Minibinder changes against a Mesorhizobium flavin reductase like protein

The binder covered a largely hydrophobic patch of strands, bordered by loops, a helix and some charged side chains, on the flavin reductase like domain-containing protein from Mesorhizobium sp. L-8-10. It was a minibinder of 67 residues that laid two helices across this surface. All structures were predicted, and every statement about binding rested on a computed assessment of their interfaces, with nothing measured.

Target sequence: MGAKAMNVHVKGLRHVGDGLDIQAFRAITRSMVNSVAVVTASHRERIAGAIAGAFQPVCAAPATVLIGLDRAHCAHGLVASSRRFVVNVLADDQIELGNRFGGIGDDRFGDVDYTLSLEGTPILDGVLAVLECETVDQLTVACQTIFVGRVLRGSRSRSFPLVSHNDSYMAAGR

Starting binder: MTRKELERELREAKRDFREFMKRLRRRASESAFFDEEQRRNLRRVVRQLTRQFQRYVRRMEREIRRA

Structure prediction before any mutation:
Amino acid sequence: MGAKAMNVHVKGLRHVGDGLDIQAFRAITRSMVNSVAVVTASHRERIAGAIAGAFQPVCAAPATVLIGLDRAHCAHGLVASSRRFVVNVLADDQIELGNRFGGIGDDRFGDVDYTLSLEGTPILDGVLAVLECETVDQLTVACQTIFVGRVLRGSRSRSFPLVSHNDSYMAAGR
Amino acid sequence: MTRKELERELREAKRDFREFMKRLRRRASESAFFDEEQRRNLRRVVRQLTRQFQRYVRRMEREIRRA
């Protein structure tokens, strides 16, 4: 089955094309100022998700982003071990997901709709954008690690972003 | 931790921070396709990381003096 026949980009699989082209990446990252992102990860059949402490594009070619994760979060260890993570940029109707993943705890997926990537990593349903990443660099300072990821695959919806302002979430454009 | 262990840990952290920032800046300079707002946001994050690292260094230096 060739890539052309892969309009087969079966729902739940994020193999749309050979990765993000520069224009798609720019469109995704242009809308992400102050956006809320949940980083999801998996390793050895364990899954976790956490609000990214920082989320910023680094360069467009190759498509590269950074995220920050607190070392105490369950997701940190899974990202570190797997060298894979998914950035789920939340849509403006997903304040509840922001609140759910903004806490500390280990069972955040009980009532959450998601699919799995080819690597077994949760991809949250209904999000504004998905960036599936491979870690290419990291730095740990005290309680936080910055992970730099090359974007392998991505998608974007027509939704509006959930934004954070003064430590609260709000819907952009609604 | 002993004084020597703390001193080695701080030296390694300074080296790792310096090398990471070089790699990050190099990648960011290749981002000719990003707009100025995105560049400003990345520079803000870099400054915040640098301030956090400087606080960590000061804390470690106090721990070394007490050891």

In the starting model, the binder's first helix set Phe20 and Leu24 on target strand residues including Val58, Leu139 and Val148, while its Arg23 and Arg27 formed salt bridges with target Asp137. Binder Phe33 and Phe34 reached the target's helix, and the binder's second helix ran past target Gln56, Ile146 and Val141. Each round made changes to the running best, initially this design.

Round 1. With D16P/N41S, predicted binding came out much weaker than for the running best. Binder Asp16 had only grazed target Leu139, and binder Asn41 had brushed target Val33 and Gln56. The variant could not be placed reliably on the target. Proline lacks the backbone NH that a helix needs for hydrogen bonding, so damage to the first helix was a plausible cause, although the serine was not tested alone.

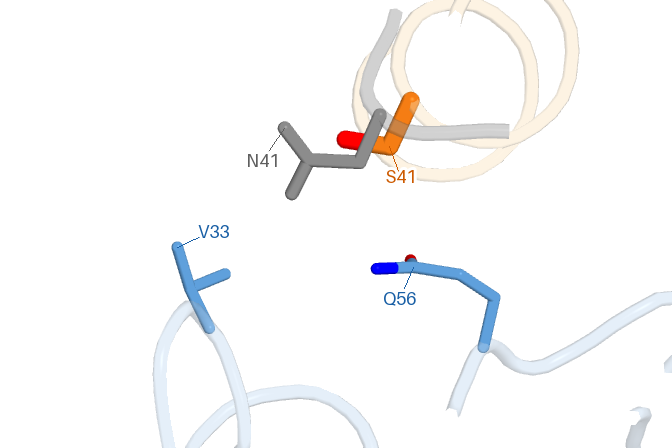
N41S on the earlier pose near target Val33 and Gln56, with the old side chain gray, the new one orange and target residues blue. Dashes in these pictures mark polar contacts in a single prediction; the text counts only contacts that most of the models share.

Round 2. Once the binder took on V45A, its predicted engagement with the target was enhanced. This position in the second helix rested against target Gln56 as either valine or alanine, so the contacts did not explain the gain. Alanine favors helices more than the branched valine does and takes less room, either of which might have helped. V45A was carried forward.

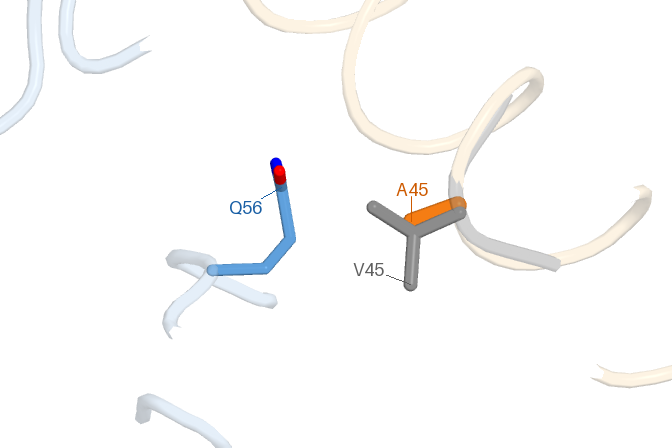
V45A beside target Gln56, with the old binder overlaid on the new pose.

Round 3. The call for E30D/F53Y was that predicted binding went sharply down. Binder Glu30, late in the first helix, had skimmed target Cys59 and Ala61, and binder Phe53, in the second, had leaned on target Val141. No dependable pose emerged. Aspartate is a poorer helix former than glutamate, and tyrosine brought a hydroxyl to a nonpolar contact, but their effects could not be separated.

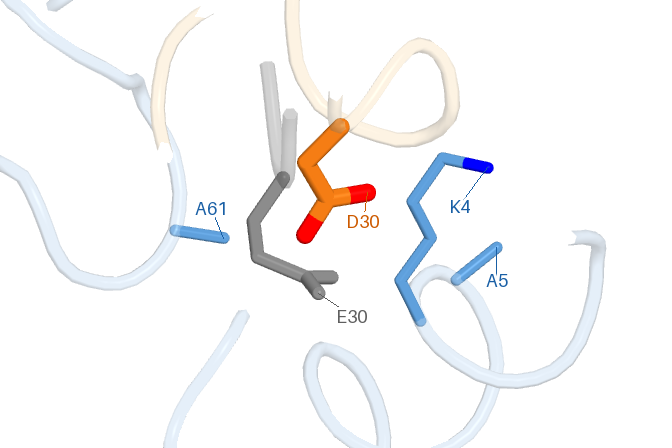
E30D on the earlier pose, with target Lys4, Ala5 and Ala61.

Round 4. R23E/E30F greatly weakened predicted affinity for the target. Arg23 in the binder's first helix had paired with target Asp137, whereas binder Glu30 had made only marginal contact. The variant had no convincing bound arrangement. Putting a negative charge beside Asp137 probably turned attraction into repulsion, though the bulky phenylalanine may also have contributed.

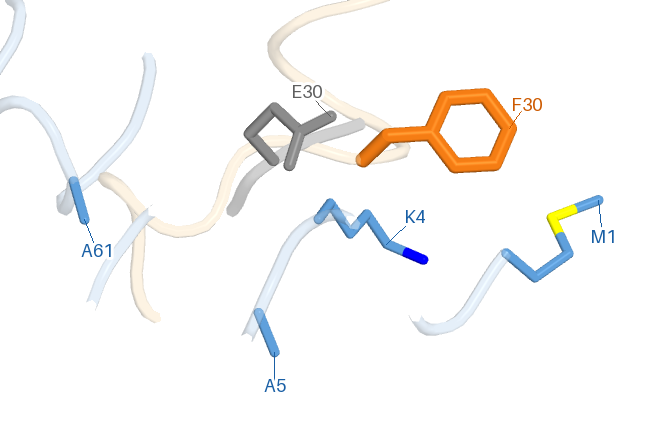
E30F on the earlier pose, with target Met1, Lys4, Ala5 and Ala61.

Round 5. With L24H/E37G, modelled binding came out far below that of the running best. Binder Leu24 had sat against target Val58, and binder Glu37 had just reached target Ser31. The variant's position on the target was uncertain. A polar histidine likely suited the hydrophobic strands poorly, and glycine could have loosened the start of the second helix.

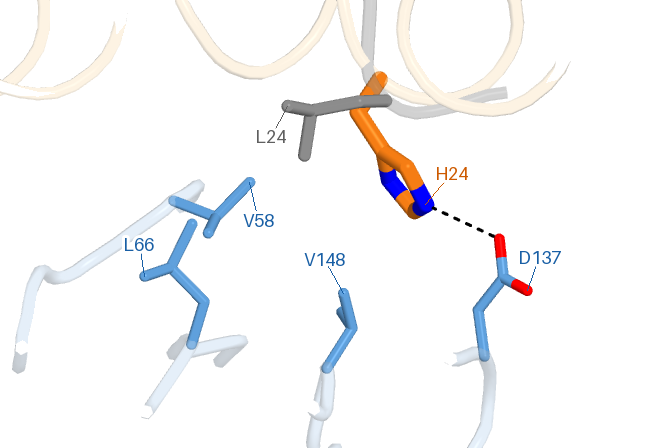
L24H among target Val58, Leu66, Asp137 and Val148.

Round 6. When the binder took on L24F/F33I, its expected engagement was severely impaired. Binder Phe24 added target Leu66 and Val148 to the leucine's contact with Val58. Binder Ile33 still met target Ile22 but lacked the earlier backbone hydrogen bond to target Arg26. The pose shifted: binder Arg27 lost its salt bridge, and binder Phe34 left target Phe25 and Pro57. New interactions, including a salt bridge from binder Asp35 to target Arg26, evidently did not compensate.

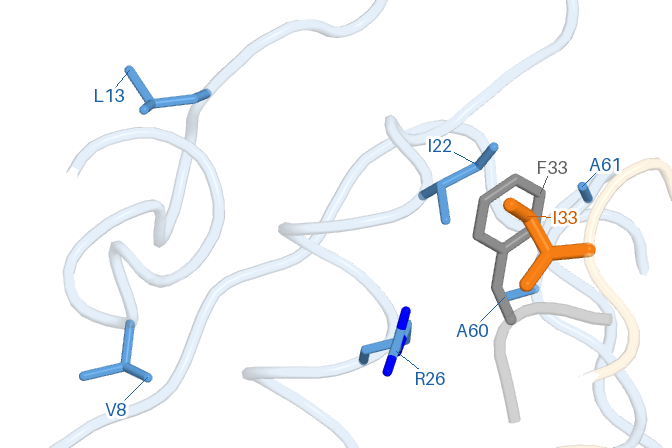
F33I with nearby target residues, including Ile22, Arg26, Ala60 and Ala61.

Round 7. For A28G, the computed call was that binding fell steeply. Ala28 in the binder's first helix had lightly touched target Val58, and glycine made similarly faint contact with target Val58 and Cys59. Elsewhere, binder Asn41 came away from target Val33. Such small differences hardly accounted for the loss, which suggested that alanine mattered for keeping the helix firm.

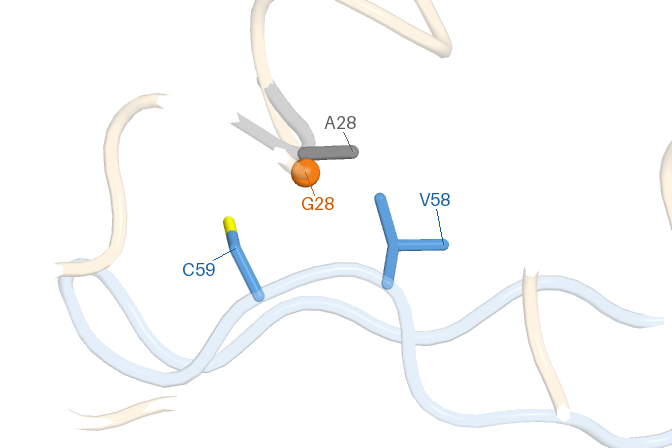
A28G next to target Val58 and Cys59.

Round 8. D16P/S31L strongly reduced modelled affinity. Both positions lay in the binder's first helix, with Asp16 at the fringe of target Leu139 and Ser31 just within reach of target Val58 and Cys59. As in round 1, a variant with Pro16 gave no trustworthy pose. That fitted a disrupted helix, but crowding by the larger leucine was also possible.

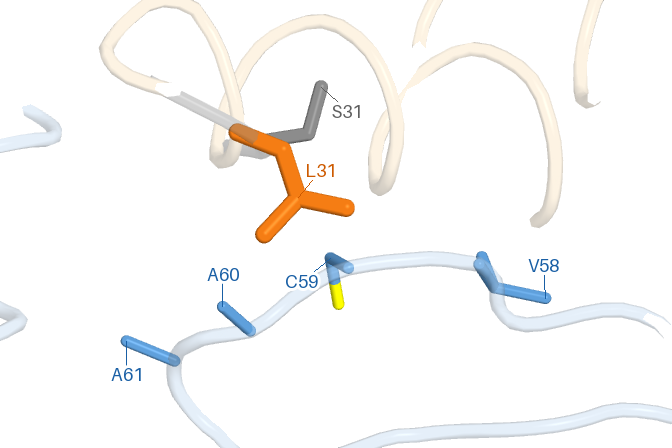
S31L on the earlier pose, beside target Val58, Cys59, Ala60 and Ala61.

Round 9. With E37V/L42I, binding was predicted to be much weaker than for the running best. In the binder's second helix, Val37 lost the glutamate's slight contact with target Ser31, and Ile42 kept target Val58 but lost Gln56. Binder Phe33 picked up target Ala60, while binder Asn41 parted from target Val33. Both new side chains branch close to the backbone, which may have made this helix less stable.

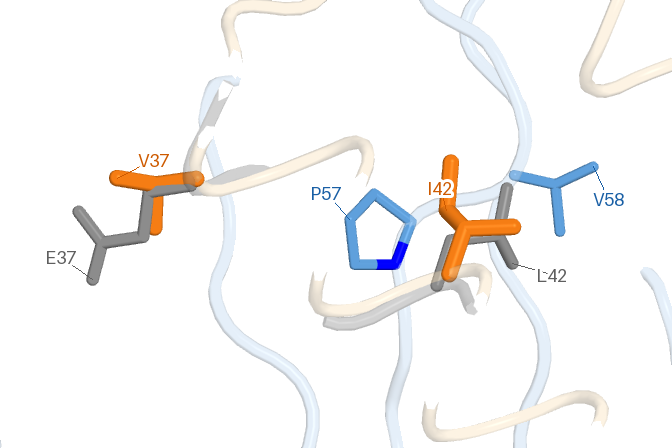
L42I and E37V with target Pro57 and Val58, the old binder overlaid on the new pose.

Round 10. After the binder took on E12Q/L42Y, its modelled engagement was enhanced. Position 12 in the first helix had no lasting target contact before or after. Binder Tyr42 only grazed target Val58, where leucine had pressed on both Gln56 and Val58. The pose shifted, however, so that binder Leu24 reached target Val148, and binder Arg27 lay against target Pro62 and hydrogen bonded to Thr64. In exchange, the binder gave up the Arg27 salt bridge, the Phe33 backbone bond to target Arg26 and the Phe34 contact with target Phe25. The larger tyrosine may have prompted this reseating, but neither change was isolated. Both joined V45A in the running best.

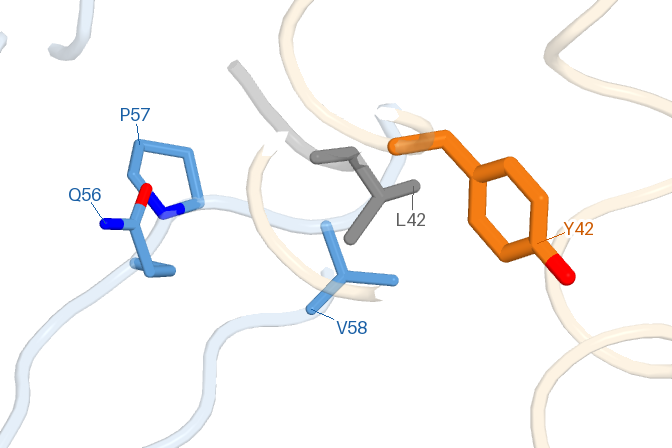
L42Y near target Gln56, Pro57 and Val58.

Round 11. The prediction for S31L/E37D was that binding dropped a long way. In the running best, binder Ser31 nestled against target Cys59 and hydrogen bonded to the backbone of Ala60 and Ala61, while binder Glu37 lay against target Arg30. Neither replacement held a steady contact. The binder moved, regaining its Phe33 backbone bond but losing the Leu24 and Arg27 contacts acquired in round 10. Leucine has no hydroxyl and probably fitted this target loop badly, though the shorter aspartate may have shared the blame.

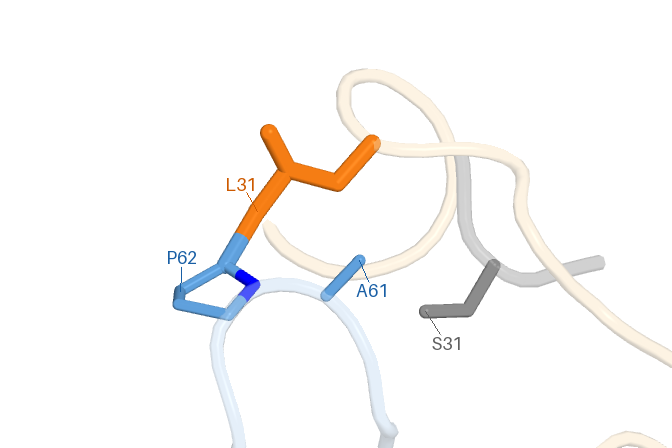
S31L near target Ala61 and Pro62, with the old binder overlaid on the new pose.

Round 12. R27Q/S31T greatly lowered expected affinity. Binder Arg27 had stretched over target Pro62, Thr64 and Val136, whereas glutamine made only glancing contacts and no hydrogen bond to Thr64. Binder Thr31 merely brushed target Ala61, without the serine's bonds to the loop. Since threonine also carries a hydroxyl, its extra methyl may have prevented a close approach, but either change could have driven the loss.

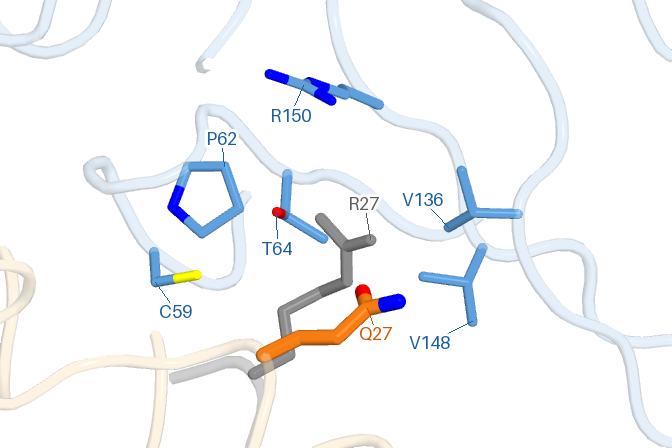
R27Q with surrounding target residues, including Pro62, Thr64 and Val136.

Round 13. With L24F alone, computed binding came out weaker than for the running best. The ring kept the leucine's contacts with target Val58 and Val148 and added Leu66. Further along the helix, binder Arg27 lost target Pro62 and its hydrogen bond to Thr64, and binder Ala28 left target Cys59. The extra bulk seemed to gain local contact at the expense of its neighbors, consistent with round 6.

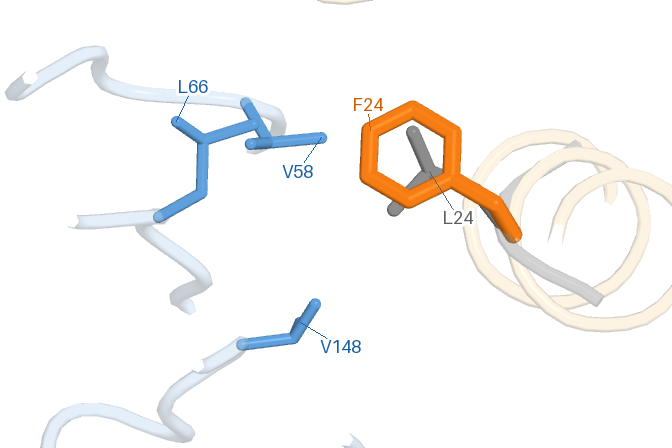
L24F against target Val58, Leu66 and Val148.

Round 14. When the binder took on D16W/R44L, its predicted engagement was badly impaired. Binder Asp16 had scarcely met target Leu139, but Arg44 in the binder's second helix had lain along target Val33 and Gln56. No reliable complex was obtained. Leucine may have lacked the arginine's reach and polarity, or tryptophan may have been too large for the rim of the interface.

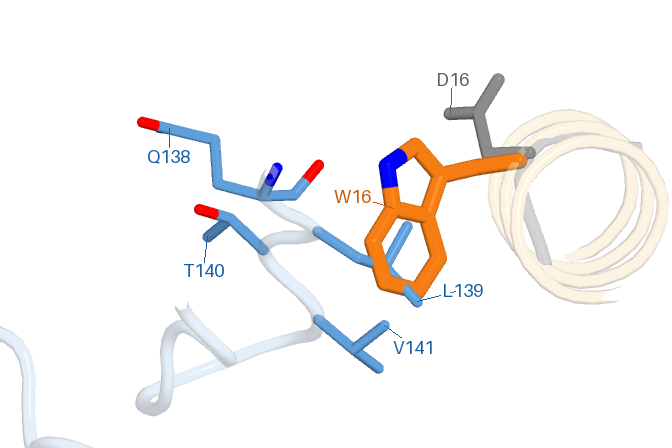
D16W on the earlier pose, with target Gln138, Leu139, Thr140 and Val141.

Round 15. The call for Q52M was that predicted binding stayed roughly flat. Gln52 in the binder's second helix had hydrogen bonded to target Gln144, and methionine instead settled against target Ile146. A polar interaction was apparently traded for a hydrophobic one of similar worth. The running best kept its glutamine.

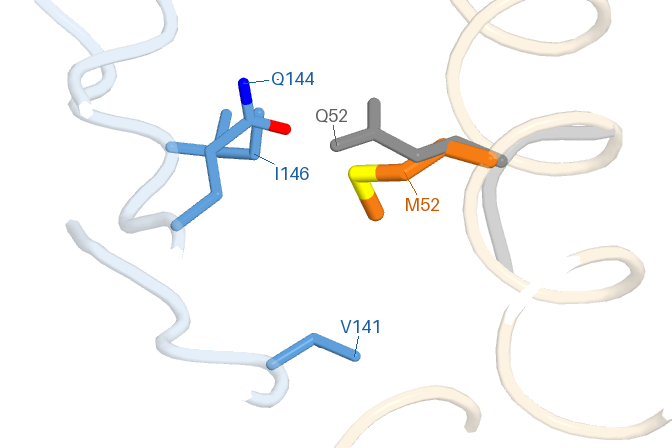
Q52M with target Val141, Gln144 and Ile146.

Round 16. R27H/F34Y weakened computed affinity by a wide margin. Binder His27 only skimmed target Pro62 and Val136 and made no hydrogen bond to Thr64. Binder Tyr34, at the end of the first helix, kept the phenylalanine's contact with target Ile22 and added Ala61. Looser packing at position 27 was a plausible cause, as in round 12, although a cost from the tyrosine could not be excluded.

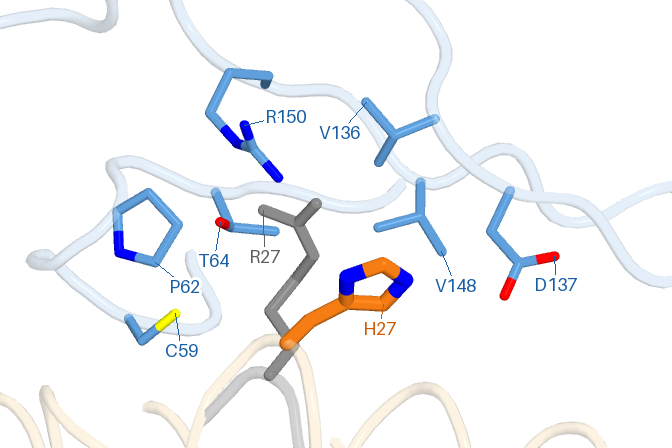
R27H amid target residues including Pro62, Thr64, Val136 and Asp137.

Round 17. With R27I/Q38S, predicted binding came out about equal to the running best. Binder Ile27 stayed snug against target Pro62 and Thr64, despite losing the hydrogen bond and the contact with Val136. In the second helix, binder Gln38 had rested on target Ala60, while serine bonded to that residue's backbone and met target Cys59. Binder Asn41 gained target Val58, and binder Ala45 lost target Gln56. Packing at position 27 may therefore have mattered more than charge, unless the serine offset a loss. Neither change was kept.

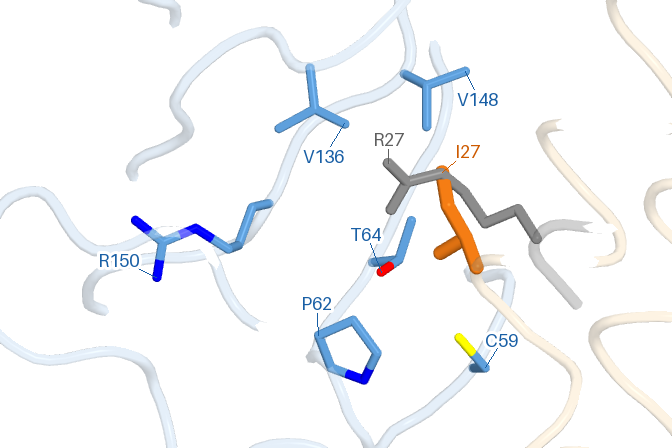
R27I facing target residues including Cys59, Pro62, Thr64 and Val136.

Round 18. When the binder took on Q48N, its expected engagement was essentially preserved. Gln48 in the binder's second helix had packed against and hydrogen bonded to target Gln56, which the shorter asparagine hardly reached. Binder Ser31 also lost its bond to the backbone of target Ala61. These bonds seemed to add little, perhaps because water could satisfy the same groups. The change was not carried forward.

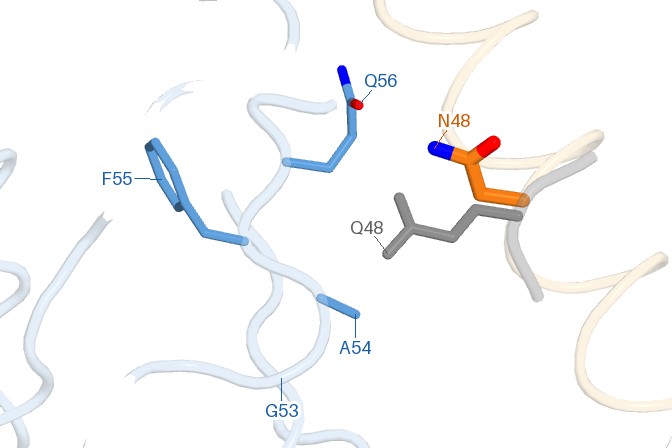
Q48N beside target Gly53, Ala54, Phe55 and Gln56.

The overall best was the design from round 10, carrying E12Q/L42Y/V45A. It was predicted to bind far better than the starting binder, and its interface was modelled with confidence.

Final binder: MTRKELERELRQAKRDFREFMKRLRRRASESAFFDEEQRRNYRRAVRQLTRQFQRYVRRMEREIRRA

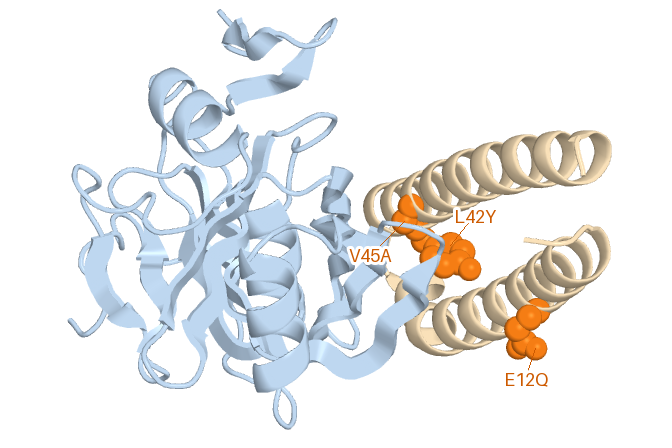
The whole final complex, with the target pale blue, the binder pale orange and the side chains changed by E12Q/L42Y/V45A as orange spheres.

On the binder's first helix, the predictions favored hydrophobic side chains that fitted the target's strands closely. Binder Phe20, never varied, covered target Leu139 and Val148, and leucine at position 24 suited target Val58 and Val148 better than phenylalanine did. The best design also had a positive Arg23 opposite target Asp137, alanine at 28, and a small Ser31 bonding to the backbone of target Ala60 and Ala61. Binder position 27 appeared to need a side chain that packed against target Pro62 and Thor64, as arginine did, and as isoleucine did alongside Q38S.

On the second helix, the predictions favored a small Ala45 against target Gln56, and Tyr42 together with the first helix's Gln12. Binder Arg44 spanned target Val33 and Gln56, while binder Leu49, Phe53 and Tyr56 supplied hydrophobic cover for target Leu66, Ile146 and Val141. The hydrogen bonds from binder positions 48 and 52 were each dispensable. The clearest things to avoid were glycine at 28 and phenylalanine at 24. Less certainly, because they came in paired changes, the predictions also disfavored proline within the first helix, a negative charge at 23, histidine at 24, glutamine or histidine at 27, and side chains larger than serine at 31.